Nanobody Substitutions Against Nucleoside 2-Deoxyribosyltransferase

The target is nucleoside 2-deoxyribosyltransferase from Nitrobacteraceae, possibly one domain of it: MSSAVSLRHDDLPTADHFAAKRVVVCGSMAFAAQIRMIKDQLDTLNVRAVVPDDVDGDLKLYDTGSYLAFKKAVSVAHINKIKDPRTYAVLVANFDKNGIYGYVGANTFAEISVAFSSRKKIFLLSEIPPQYADELTAWGAIALNGDIPRLVRMYEQSCRHATAQLRFPQF

The starting nanobody, which is the first running best: EVKLVESGGGLVQPGGSLRLSCAASGSISSNSRMGWYRQTPGKQRDLVADIIFGRLPLYGDSVKGRFTISRDNTKNTVYLQMNSLKPEDTAVYYCYGNSGPLGEYWGQGTQVTVSS

Folding the sequences together gives this model.
Amino acid sequence: MSSAVSLRHDDLPTADHFAAKRVVVCGSMAFAAQIRMIKDQLDTLNVRAVVPDDVDGDLKLYDTGSYLAFKKAVSVAHINKIKDPRTYAVLVANFDKNGIYGYVGANTFAEISVAFSSRKKIFLLSEIPPQYADELTAWGAIALNGDIPRLVRMYEQSCRHATAQLRFPQF
Amino acid sequence: EVKLVESGGGLVQPGGSLRLSCAASGSISSNSRMGWYRQTPGKQRDLVADIIFGRLPLYGDSVKGRFTISRDNTKNTVYLQMNSLKPEDTAVYYCYGNSGPLGEYWGQGTQVTVSS
Repeated sequence: MSSAVSLRHDDLPTADHFAAKRVVVCGSMAFAAQIRMIKDQLDTLNVRAVVPDDVDGDLKLYDTGSYLAFKKAVSVAHINKIKDPRTYAVLVANFDKNGIYGYVGANTFAEISVAFSSRKKIFLLSEIPPQYADELTAWGAIALNGDIPRLVRMYEQSCRHATAQLRFPQF
Repeated sequence: EVKLVESGGGLVQPGGSLRLSCAASGSISSNSRMGWYRQTPGKQRDLVADIIFGRLPLYGDSVKGRFTISRDNTKNTVYLQMNSLKPEDTAVYYCYGNSGPLGEYWGQGTQVTVSS
């Protein structure tokens, strides 16, 4: 037993020093409730997860310019989350929709391409949809089909690798 | 074509329990998404619980710890065990499923009433 055991509250920033990695959850706002629930589950498994900051629909009641400005701001904020150096991966919440297994809409695919360009891992919660299969396969997307433990293991390995690099070069 | 049939609703006192069942007729993938929504008068349907890929349960905040979703793939049936029921749980509960080529499918709904 050591005092580093539970990362005492006053030591929490030190523990985050080793595991500064996070997973950004992407997906359609049609699945906002499911995305929130996935984040809660990842939190329980000690995977640092970030979800979109979307504010729903009520902006359509203000004016057209306000909606477009809102949509741009949300998009920029989410893209910046993906590009952040702390981001290890995106997790795409690609539930079945519109007759397609593992549906990925155009907005979500654009976010996946940002993750690819930024050299982040791409996890699909479901399977690779046929519409974007060539790109997603070529970009190395990992279809989890609900295997969250696989994501957790890869996330943990990433955190250990980062820690090891801080210690190895002394030889 | 898939048809969902809910059962197990009814009237129960606060603190009581109910078990909802949703049987799917027809062949559905064991990896399809199935779950439960509920609707109170004057409000939109809220997601209560989801079980994705036949094994991964997701819960809404208001039911976490009290409700348990499970699925029996051999019977094409999903269950919702509801414990420690509160008056706020009063709603029509709808079984829901989504499978790629088969699309969305909904049950007719079953009433759950939690009242003294």

Every structure and every outcome below is computed by a prediction model; nothing here has been measured in the laboratory. Residues are numbered sequentially along each chain as shown, not by an antibody scheme.

The first variant makes three substitutions in the binder: P57K in CDR2, and G100H and E104K in CDR3. Computed binding goes down, and the running best stays as it is. Before the change, the backbones of the binder's Pro57 and Gly100 hydrogen-bond to target Gln41 and Asp96, while Glu104 has no lasting contact. With all three changes the model no longer settles on a reliable placement, so the new contacts cannot be read. Nor can the blame be assigned among the three.

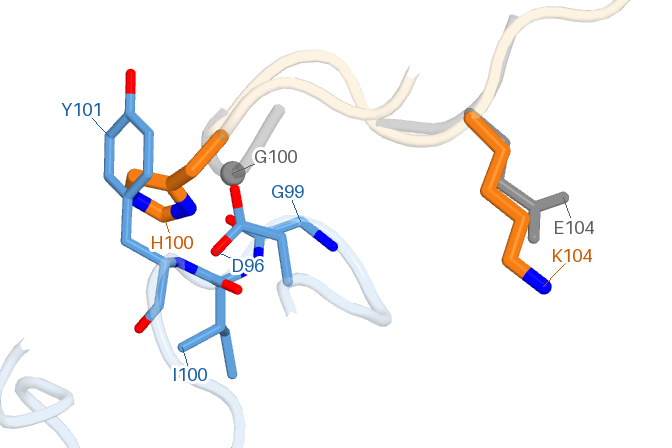
G100H and E104K, with the old side chains in gray, the new ones in orange and target residues Asp96, Gly99, Ile100 and Tyr101 in blue, the variant laid onto the earlier design's pose. Only one of the repeated predictions is pictured each time, with dashes for its possible hydrogen bonds; the discussion ignores those that don't recur across predictions.

The next variant carries a single substitution, G100H. It is expected to reduce affinity, so Gly100 remains. In the running best, this CDR3 glycine offers its backbone to target Asp96. Histidine is much larger, and a plausible reading is that this loop, as it stands, has no good place for the added bulk. The model again gives no dependable pose to check that against.

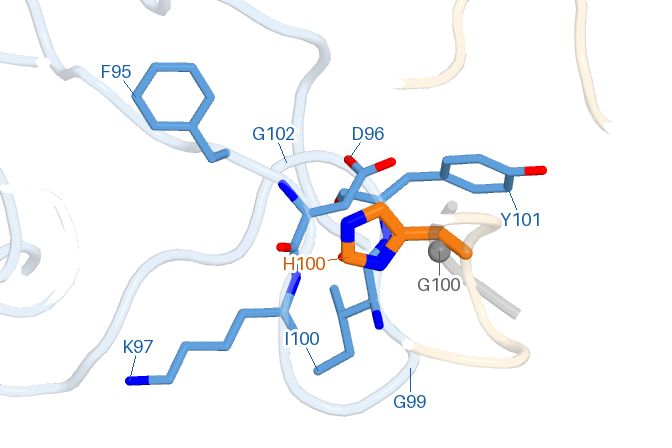
G100H beside target residues Phe95, Asp96, Lys97, Gly99, Ile100, Tyr101 and Gly102, the variant laid onto the earlier design's pose.

Now G100H is combined with two CDR1 substitutions, N31R and R33Q. Computed binding goes up, and all three changes are carried forward. Asn31 had no lasting contact; Arg31 forms salt bridges with target Asp96 and Glu127, lies against Tyr101 and hydrogen-bonds to Ser126. His100 gives up the backbone bond to Asp96 but gains packing against Gly99, Ile100 and Tyr101. Residue 33 only grazes the target both before and after. The positive charge of Arg31 suits this acidic patch, which probably helps, though the three effects are not separated. What is clear is that G100H, unfavorable alone, is tolerated in this company.

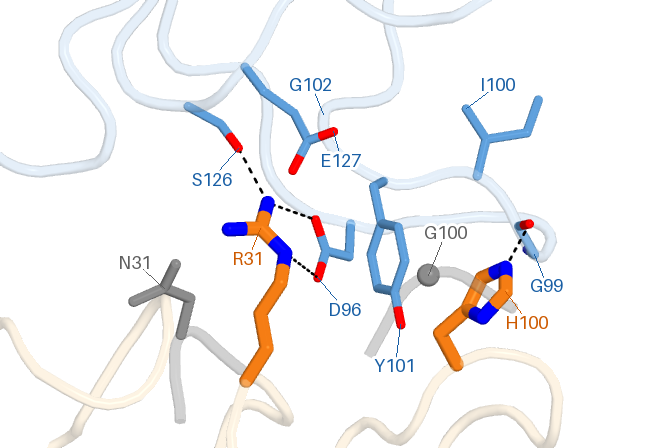
G100H and N31R with target residues Asp96, Gly99, Ile100, Tyr101, Gly102, Ser126 and Glu127.

The following variant changes R31T in CDR1 together with I52V and L56N in CDR2. Computed binding goes down sharply, and none of the three is kept. Arg31 holds the contacts just described, Ile52 sits against target Phe95, and Leu56 covers Gly146 and Ile148. Threonine has no charge to pair with Asp96 or Glu127, and asparagine is a polar replacement for a greasy side chain. Either could contribute to the loss, but with no trustworthy pose the shares stay unknown.

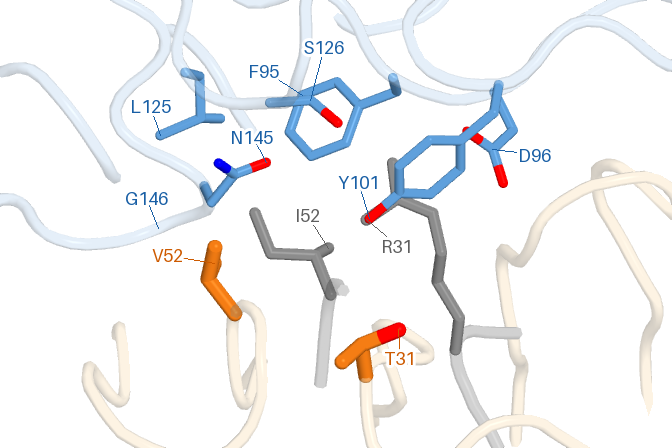
R31T and I52V with target residues Phe95, Asp96, Tyr101, Leu125, Ser126, Asn145 and Gly146.

A single substitution, R31A, tests the CDR1 arginine alone. It is expected to reduce affinity by a large margin, and Arg31 stays. Alanine keeps neither the positive charge nor the reach that serve target Asp96, Glu127, Tyr101 and Ser126. The loss of that charge is the likeliest reason for the fall, although the model offers no reliable bound arrangement for the alanine version.

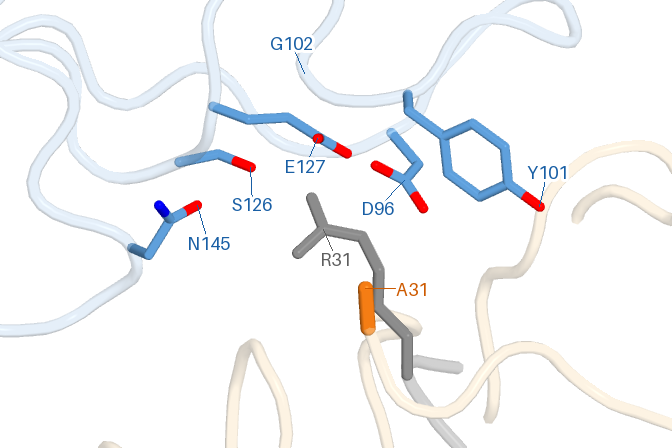
R31A with target residues Asp96, Tyr101, Gly102, Ser126, Glu127 and Asn145.

Another single substitution, F53E, falls in CDR2. Here too computed binding goes down by a wide margin, and Phe53 is retained. The phenylalanine rests against target Phe95, Leu125 and Ser126. Glutamate brings a negative charge to a site whose Ser126 is directly followed in sequence by the acidic Glu127, so repulsion is a reasonable suspicion. The placement is too uncertain to confirm it.

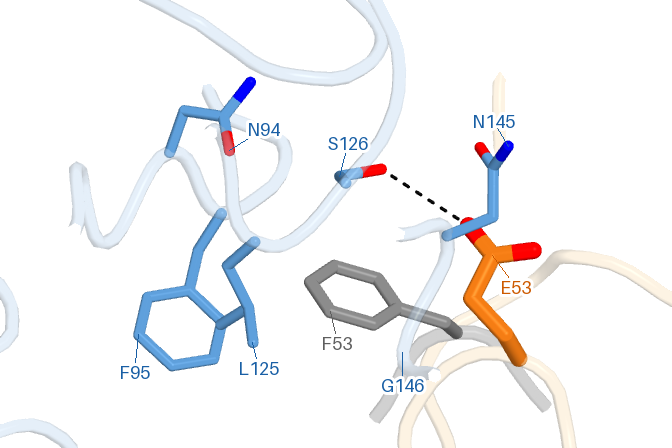
F53E with target residues Asn94, Phe95, Leu125, Ser126, Asn145 and Gly146.

Next come F53N and P57K in CDR2 with P101E in CDR3. This variant is expected to enhance affinity greatly, and it becomes the running best with all three changes in place. Asn53 exchanges the contacts with target Phe95 and Leu125 for a hydrogen bond to Ser126 and packing against Ser126 and Asn145. Lys57 makes a backbone hydrogen bond to Gln41, where Pro57 had only grazed it. Glu101 has no lasting contact. Nearby, the binder's Gln33 now lies against Phe95, and Arg55 against Gly146 and Asp147, at the cost of its hydrogen bond to the backbone of Asn145. A small, uncharged polar side chain at 53 seems to suit this polar edge, but the gain belongs to the group.

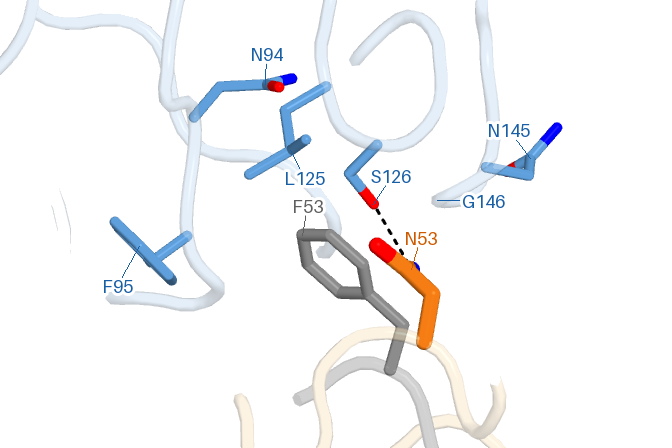
F53N with target residues Asn94, Phe95, Leu125, Ser126, Asn145 and Gly146.

The variant after that joins S29A in CDR1 with Y96F and N98P in CDR3. Computed binding goes down, and the running best is unchanged. The side chain of Asn98 hydrogen-bonds to the backbone of target Asp96; Pro98 cannot replace that bond and has no lasting contact. Arg31 also loses its contacts with Asp96, Tyr101 and Ser126. Ala29 gains packing against Tyr101 and the backbone of Gln33 bonds to Asp96, but neither gain appears to compensate. Residue 96 has no lasting contact in either version.

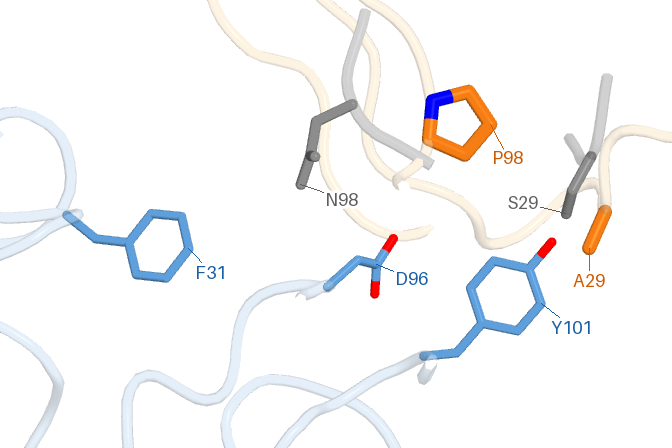
N98P and S29A with target residues Phe31, Asp96 and Tyr101.

Three further substitutions are made together: L56F and Y59F in CDR2, and S99D in CDR3. The combination is expected to reduce affinity strongly, and it is set aside. Leu56 touches target Leu125, Gly146 and Ile148; the larger Phe56 keeps the first two and adds Ser126 but loses Ile148. Around it, Arg31 drops its hydrogen bond to Ser126, Gln33 its packing on Phe95, and Asn53 its packing on Ser126. The bulk of phenylalanine may disturb this neighborhood, though Y59F and S99D came with it. Residue 59 grazes Met37 either way, and Asp99 loses the light touch Ser99 had on Asp96.

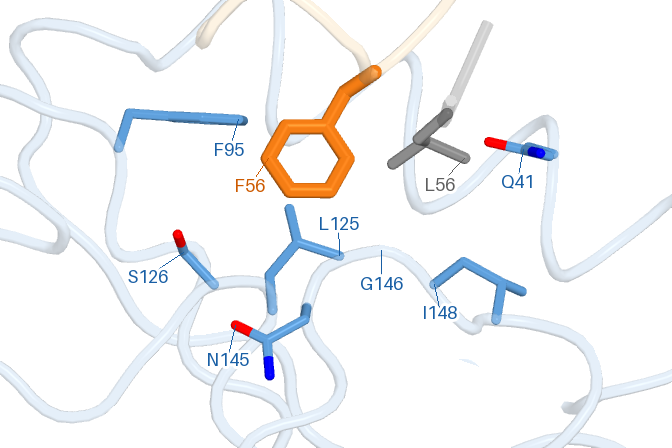
L56F with target residues Gln41, Phe95, Leu125, Ser126, Asn145, Gly146 and Ile148.

Another variant pairs L58P in CDR2 with Y96H and N98V in CDR3. Computed binding goes down heavily, and the running best holds. Leu58 fits against target Gln34, Met37 and Ile38, and Asn98 bonds to the backbone of Asp96. Valine has no polar group to make that bond, and proline is a smaller stand-in for leucine. The model finds no dependable pose, so how much each change matters is unresolved.

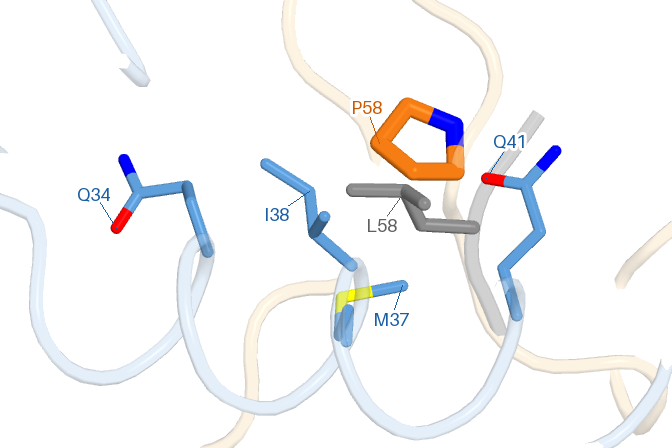
L58P with target residues Gln34, Met37, Ile38 and Gln41.

N98S is tried alone in CDR3. It is expected to reduce affinity markedly, so Asn98 stays. Serine is polar too, but shorter. It merely skims target Asp96 where asparagine had bonded to its backbone, and the binder's His100 loses its own packing against Asp96. Losing that hydrogen bond is the probable cause.

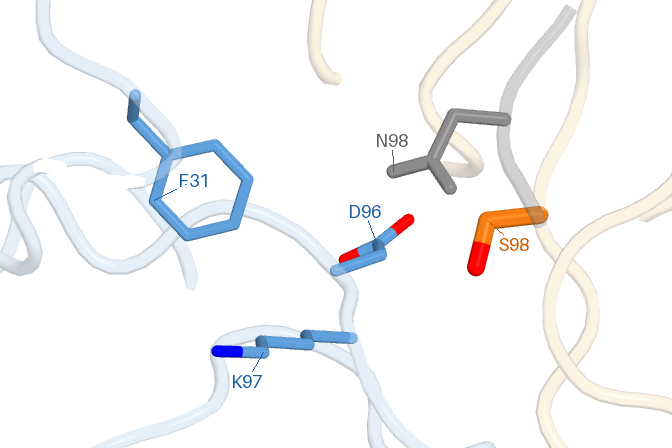
N98S with target residues Phe31, Asp96 and Lys97.

L58Y follows, a single substitution in CDR2. Computed binding goes down by a large amount, and Leu58 is kept. Leucine is in contact with target Gln34, Met37 and Ile38. Tyrosine is bigger and carries a polar hydroxyl, and perhaps one or both fit poorly here. No reliable placement emerges to show which.

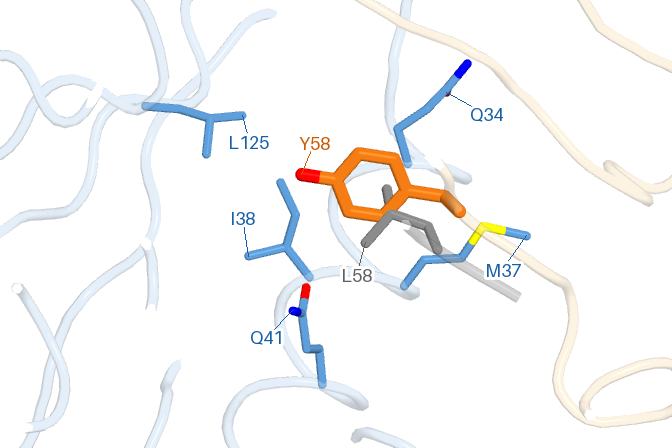
L58Y with target residues Gln34, Met37, Ile38, Gln41 and Leu125.

L56Y makes the same exchange two positions earlier. The predicted loss is again large, and Leu56 remains. Tyr56 keeps target Gly146 and Ile148, gives up Leu125, and adds Gln41 and Pro149. Ile52 gains Leu125, and Arg55 gains a hydrogen bond to the backbone of Asn145, while Lys57 loses its backbone bond to Gln41. The contacts do not explain so large a fall: more are gained than lost. The lesson is that a longer contact list need not mean better predicted binding.

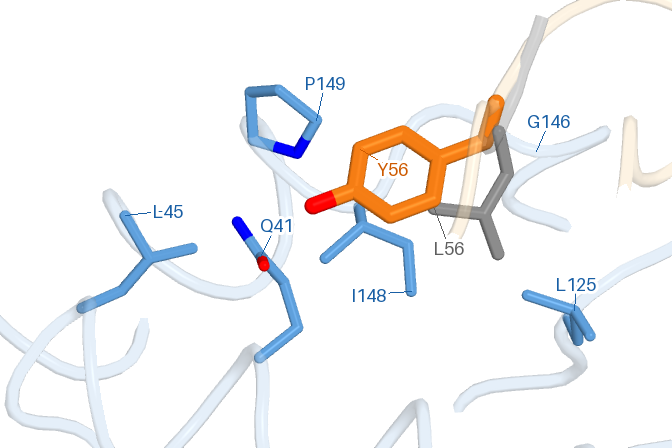
L56Y with target residues Gln41, Leu45, Leu125, Gly146, Ile148 and Pro149.

D50N is a single substitution in CDR2. Computed binding goes down, and Asp50 is retained. The aspartate hydrogen-bonds to target Gln34; Asn50, similar in size but uncharged, scarcely meets it. Gln33 picks up a hydrogen bond to Gln34, yet Asn53 loses its packing against Ser126. The weakened contact at Gln34 probably accounts for some of the decline.

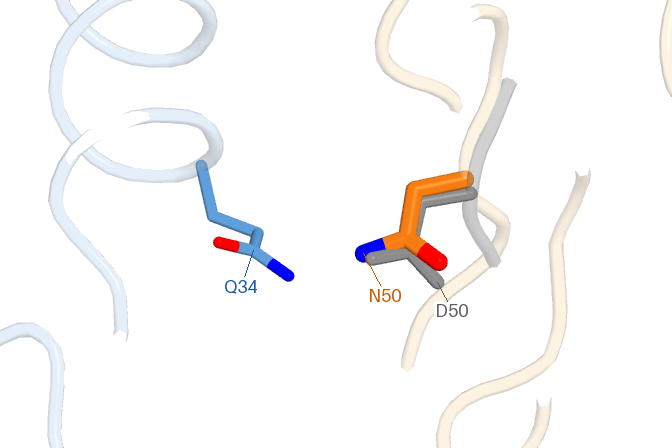
D50N with target residue Gln34.

The next combination is Q33S in CDR1, L56F in CDR2 and H100W in CDR3. It is expected to reduce affinity severely, and nothing is carried forward. Gln33 lies against target Phe95, and Leu56 against Leu125, Gly146 and Ile148. His100 packs among Asp96, Gly99, Ile100 and Tyr101, with hydrogen bonds to Gly99 and Tyr101. Tryptophan is far bulkier than histidine and may not fit, but the pose is unreliable and the three changes cannot be told apart.

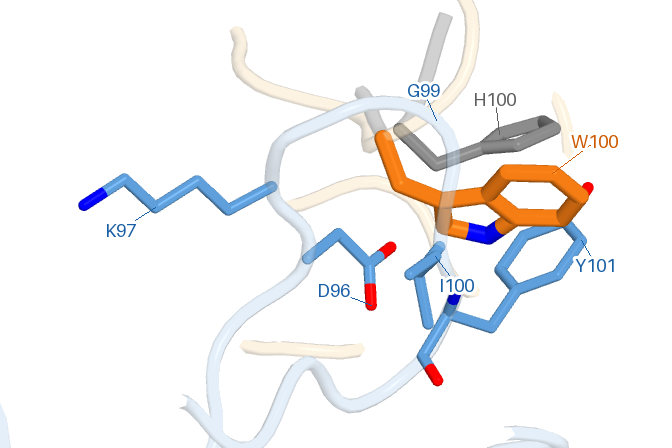
H100W with target residues Asp96, Lys97, Gly99, Ile100 and Tyr101, the variant laid onto the earlier design's pose.

Then R31E in CDR1, Y59H in CDR2 and N98V in CDR3 are made together. Computed binding goes down, and the running best does not change. Glu31 has none of the arginine's contacts, as expected of a negative charge facing target Asp96 and Glu127. Val98 packs against Asp96, Gly99 and Tyr101 but without the hydrogen bond of Asn98, and His100 loses part of its contact with the same stretch. Ser29 and Ser32 gain contact with Tyr101, and the backbone of Gln33 bonds to Asp96, which may soften the loss. His59 grazes Met37 just as Tyr59 did.

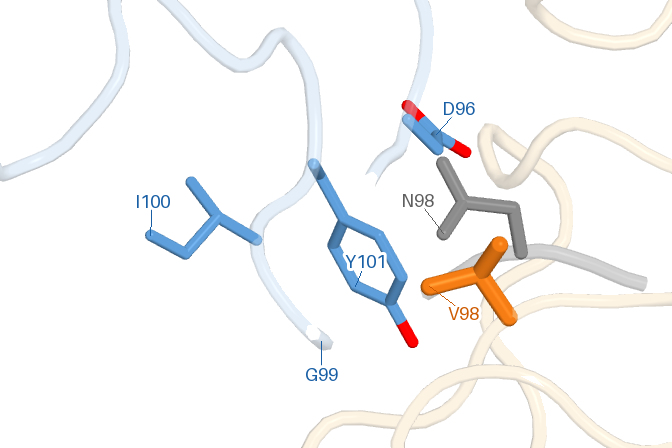
N98V with target residues Asp96, Gly99, Ile100 and Tyr101, the old binder laid onto the new pose.

E104K returns, this time alone. Computed binding goes up, and Lys104 joins the running best. Glu104 had no lasting contact, whereas Lys104 lies against target Phe31, plausibly through its long hydrocarbon chain. Elsewhere the trade is mixed. Arg31 gains a hydrogen bond to Asn145 but loses its salt bridge with Asp96 and its packing on Tyr101; Ile52 regains Leu125, Asn53 adds Gly146, and His100 loses its hydrogen bond to Tyr101.

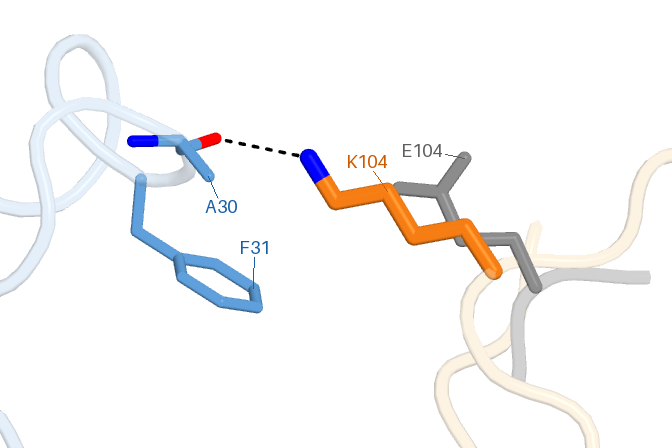
E104K with target residues Ala30 and Phe31.

D50S is a single substitution in CDR2. It is expected to reduce affinity greatly, and Asp50 stays. Serine is shorter and uncharged, and it has no lasting contact where aspartate bonded to target Gln34. Gln33 again forms a hydrogen bond to Gln34, and Arg31 recovers Tyr101, but Arg31 loses Asn145, Ile52 loses Leu125 and Asn53 loses Gly146. The missing bond from residue 50 is the simplest explanation.

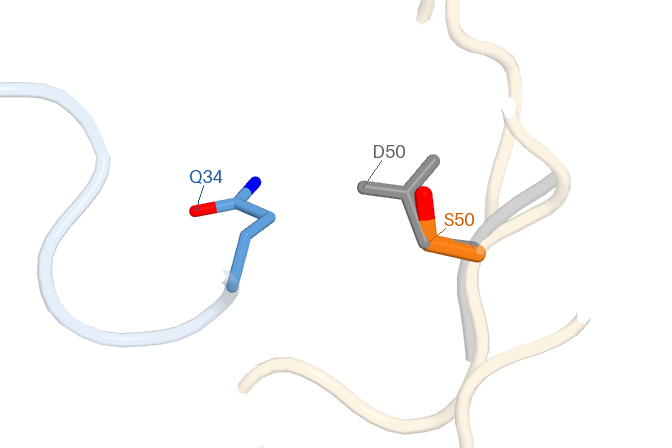
D50S with target residue Gln34.

The overall best is therefore the running best with Lys104, predicted to bind far better than the starting nanobody. It carries N31R, R33Q, F53N, P57K, G100H, P101E and E104K: EVKLVESGGGLVQPGGSLRLSCAASGSISSRSQMGWYRQTPGKQRDLVADIINGRLKLYGDSVKGRFTISRDNTKNTVYLQMNSLKPEDTAVYYCYGNSHELGKYWGQGTQVTVSS

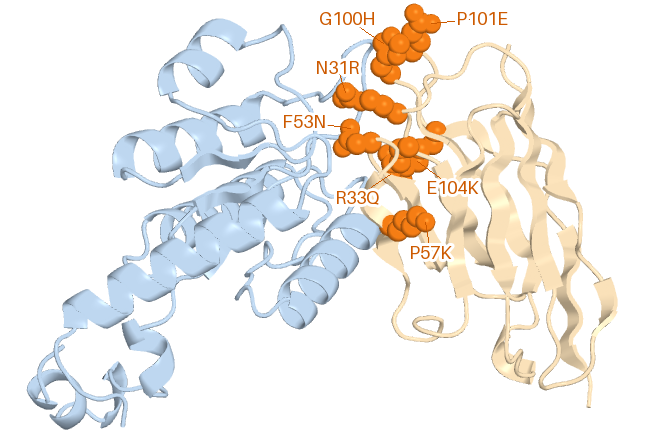
The whole final complex, with the target in pale blue, the binder in pale orange and the side chains that differ from the start as orange spheres.

What does this target want from a binder? The predictions favor a positive charge at binder position 31, near target Glu127 and Asp96: alanine alone is costly, and threonine and glutamate also appear only in losing combinations. They favor leucine at 56 and 58, against the patch formed by target Gln34, Met37, Ile38, Gly146 and Ile148. Tyrosine fails at both positions on its own, and the other replacements tried there fail in company. Position 50 calls for aspartate to hold Gln34, since neither asparagine nor serine keeps that bond. Position 98 calls for asparagine, whose side chain reaches the backbone of Asp96; serine alone loses that bond, as do proline and valine in combinations.

At 53, a small uncharged polar residue looks suitable beside Ser126 and Asn145, and glutamate should be avoided, though asparagine was tested only alongside other changes. At 104, lysine is favored against Phe31 in the later background. At 100, histidine is favored only in context: it loses in the starting design and is accepted once Arg31 and Gln33 are present, while tryptophan appears only in a losing group. The broader advice is to match charge to the acidic patch, keep the greasy contacts compact, preserve the few specific hydrogen bonds, and retest a rejected substitution when its surroundings have changed.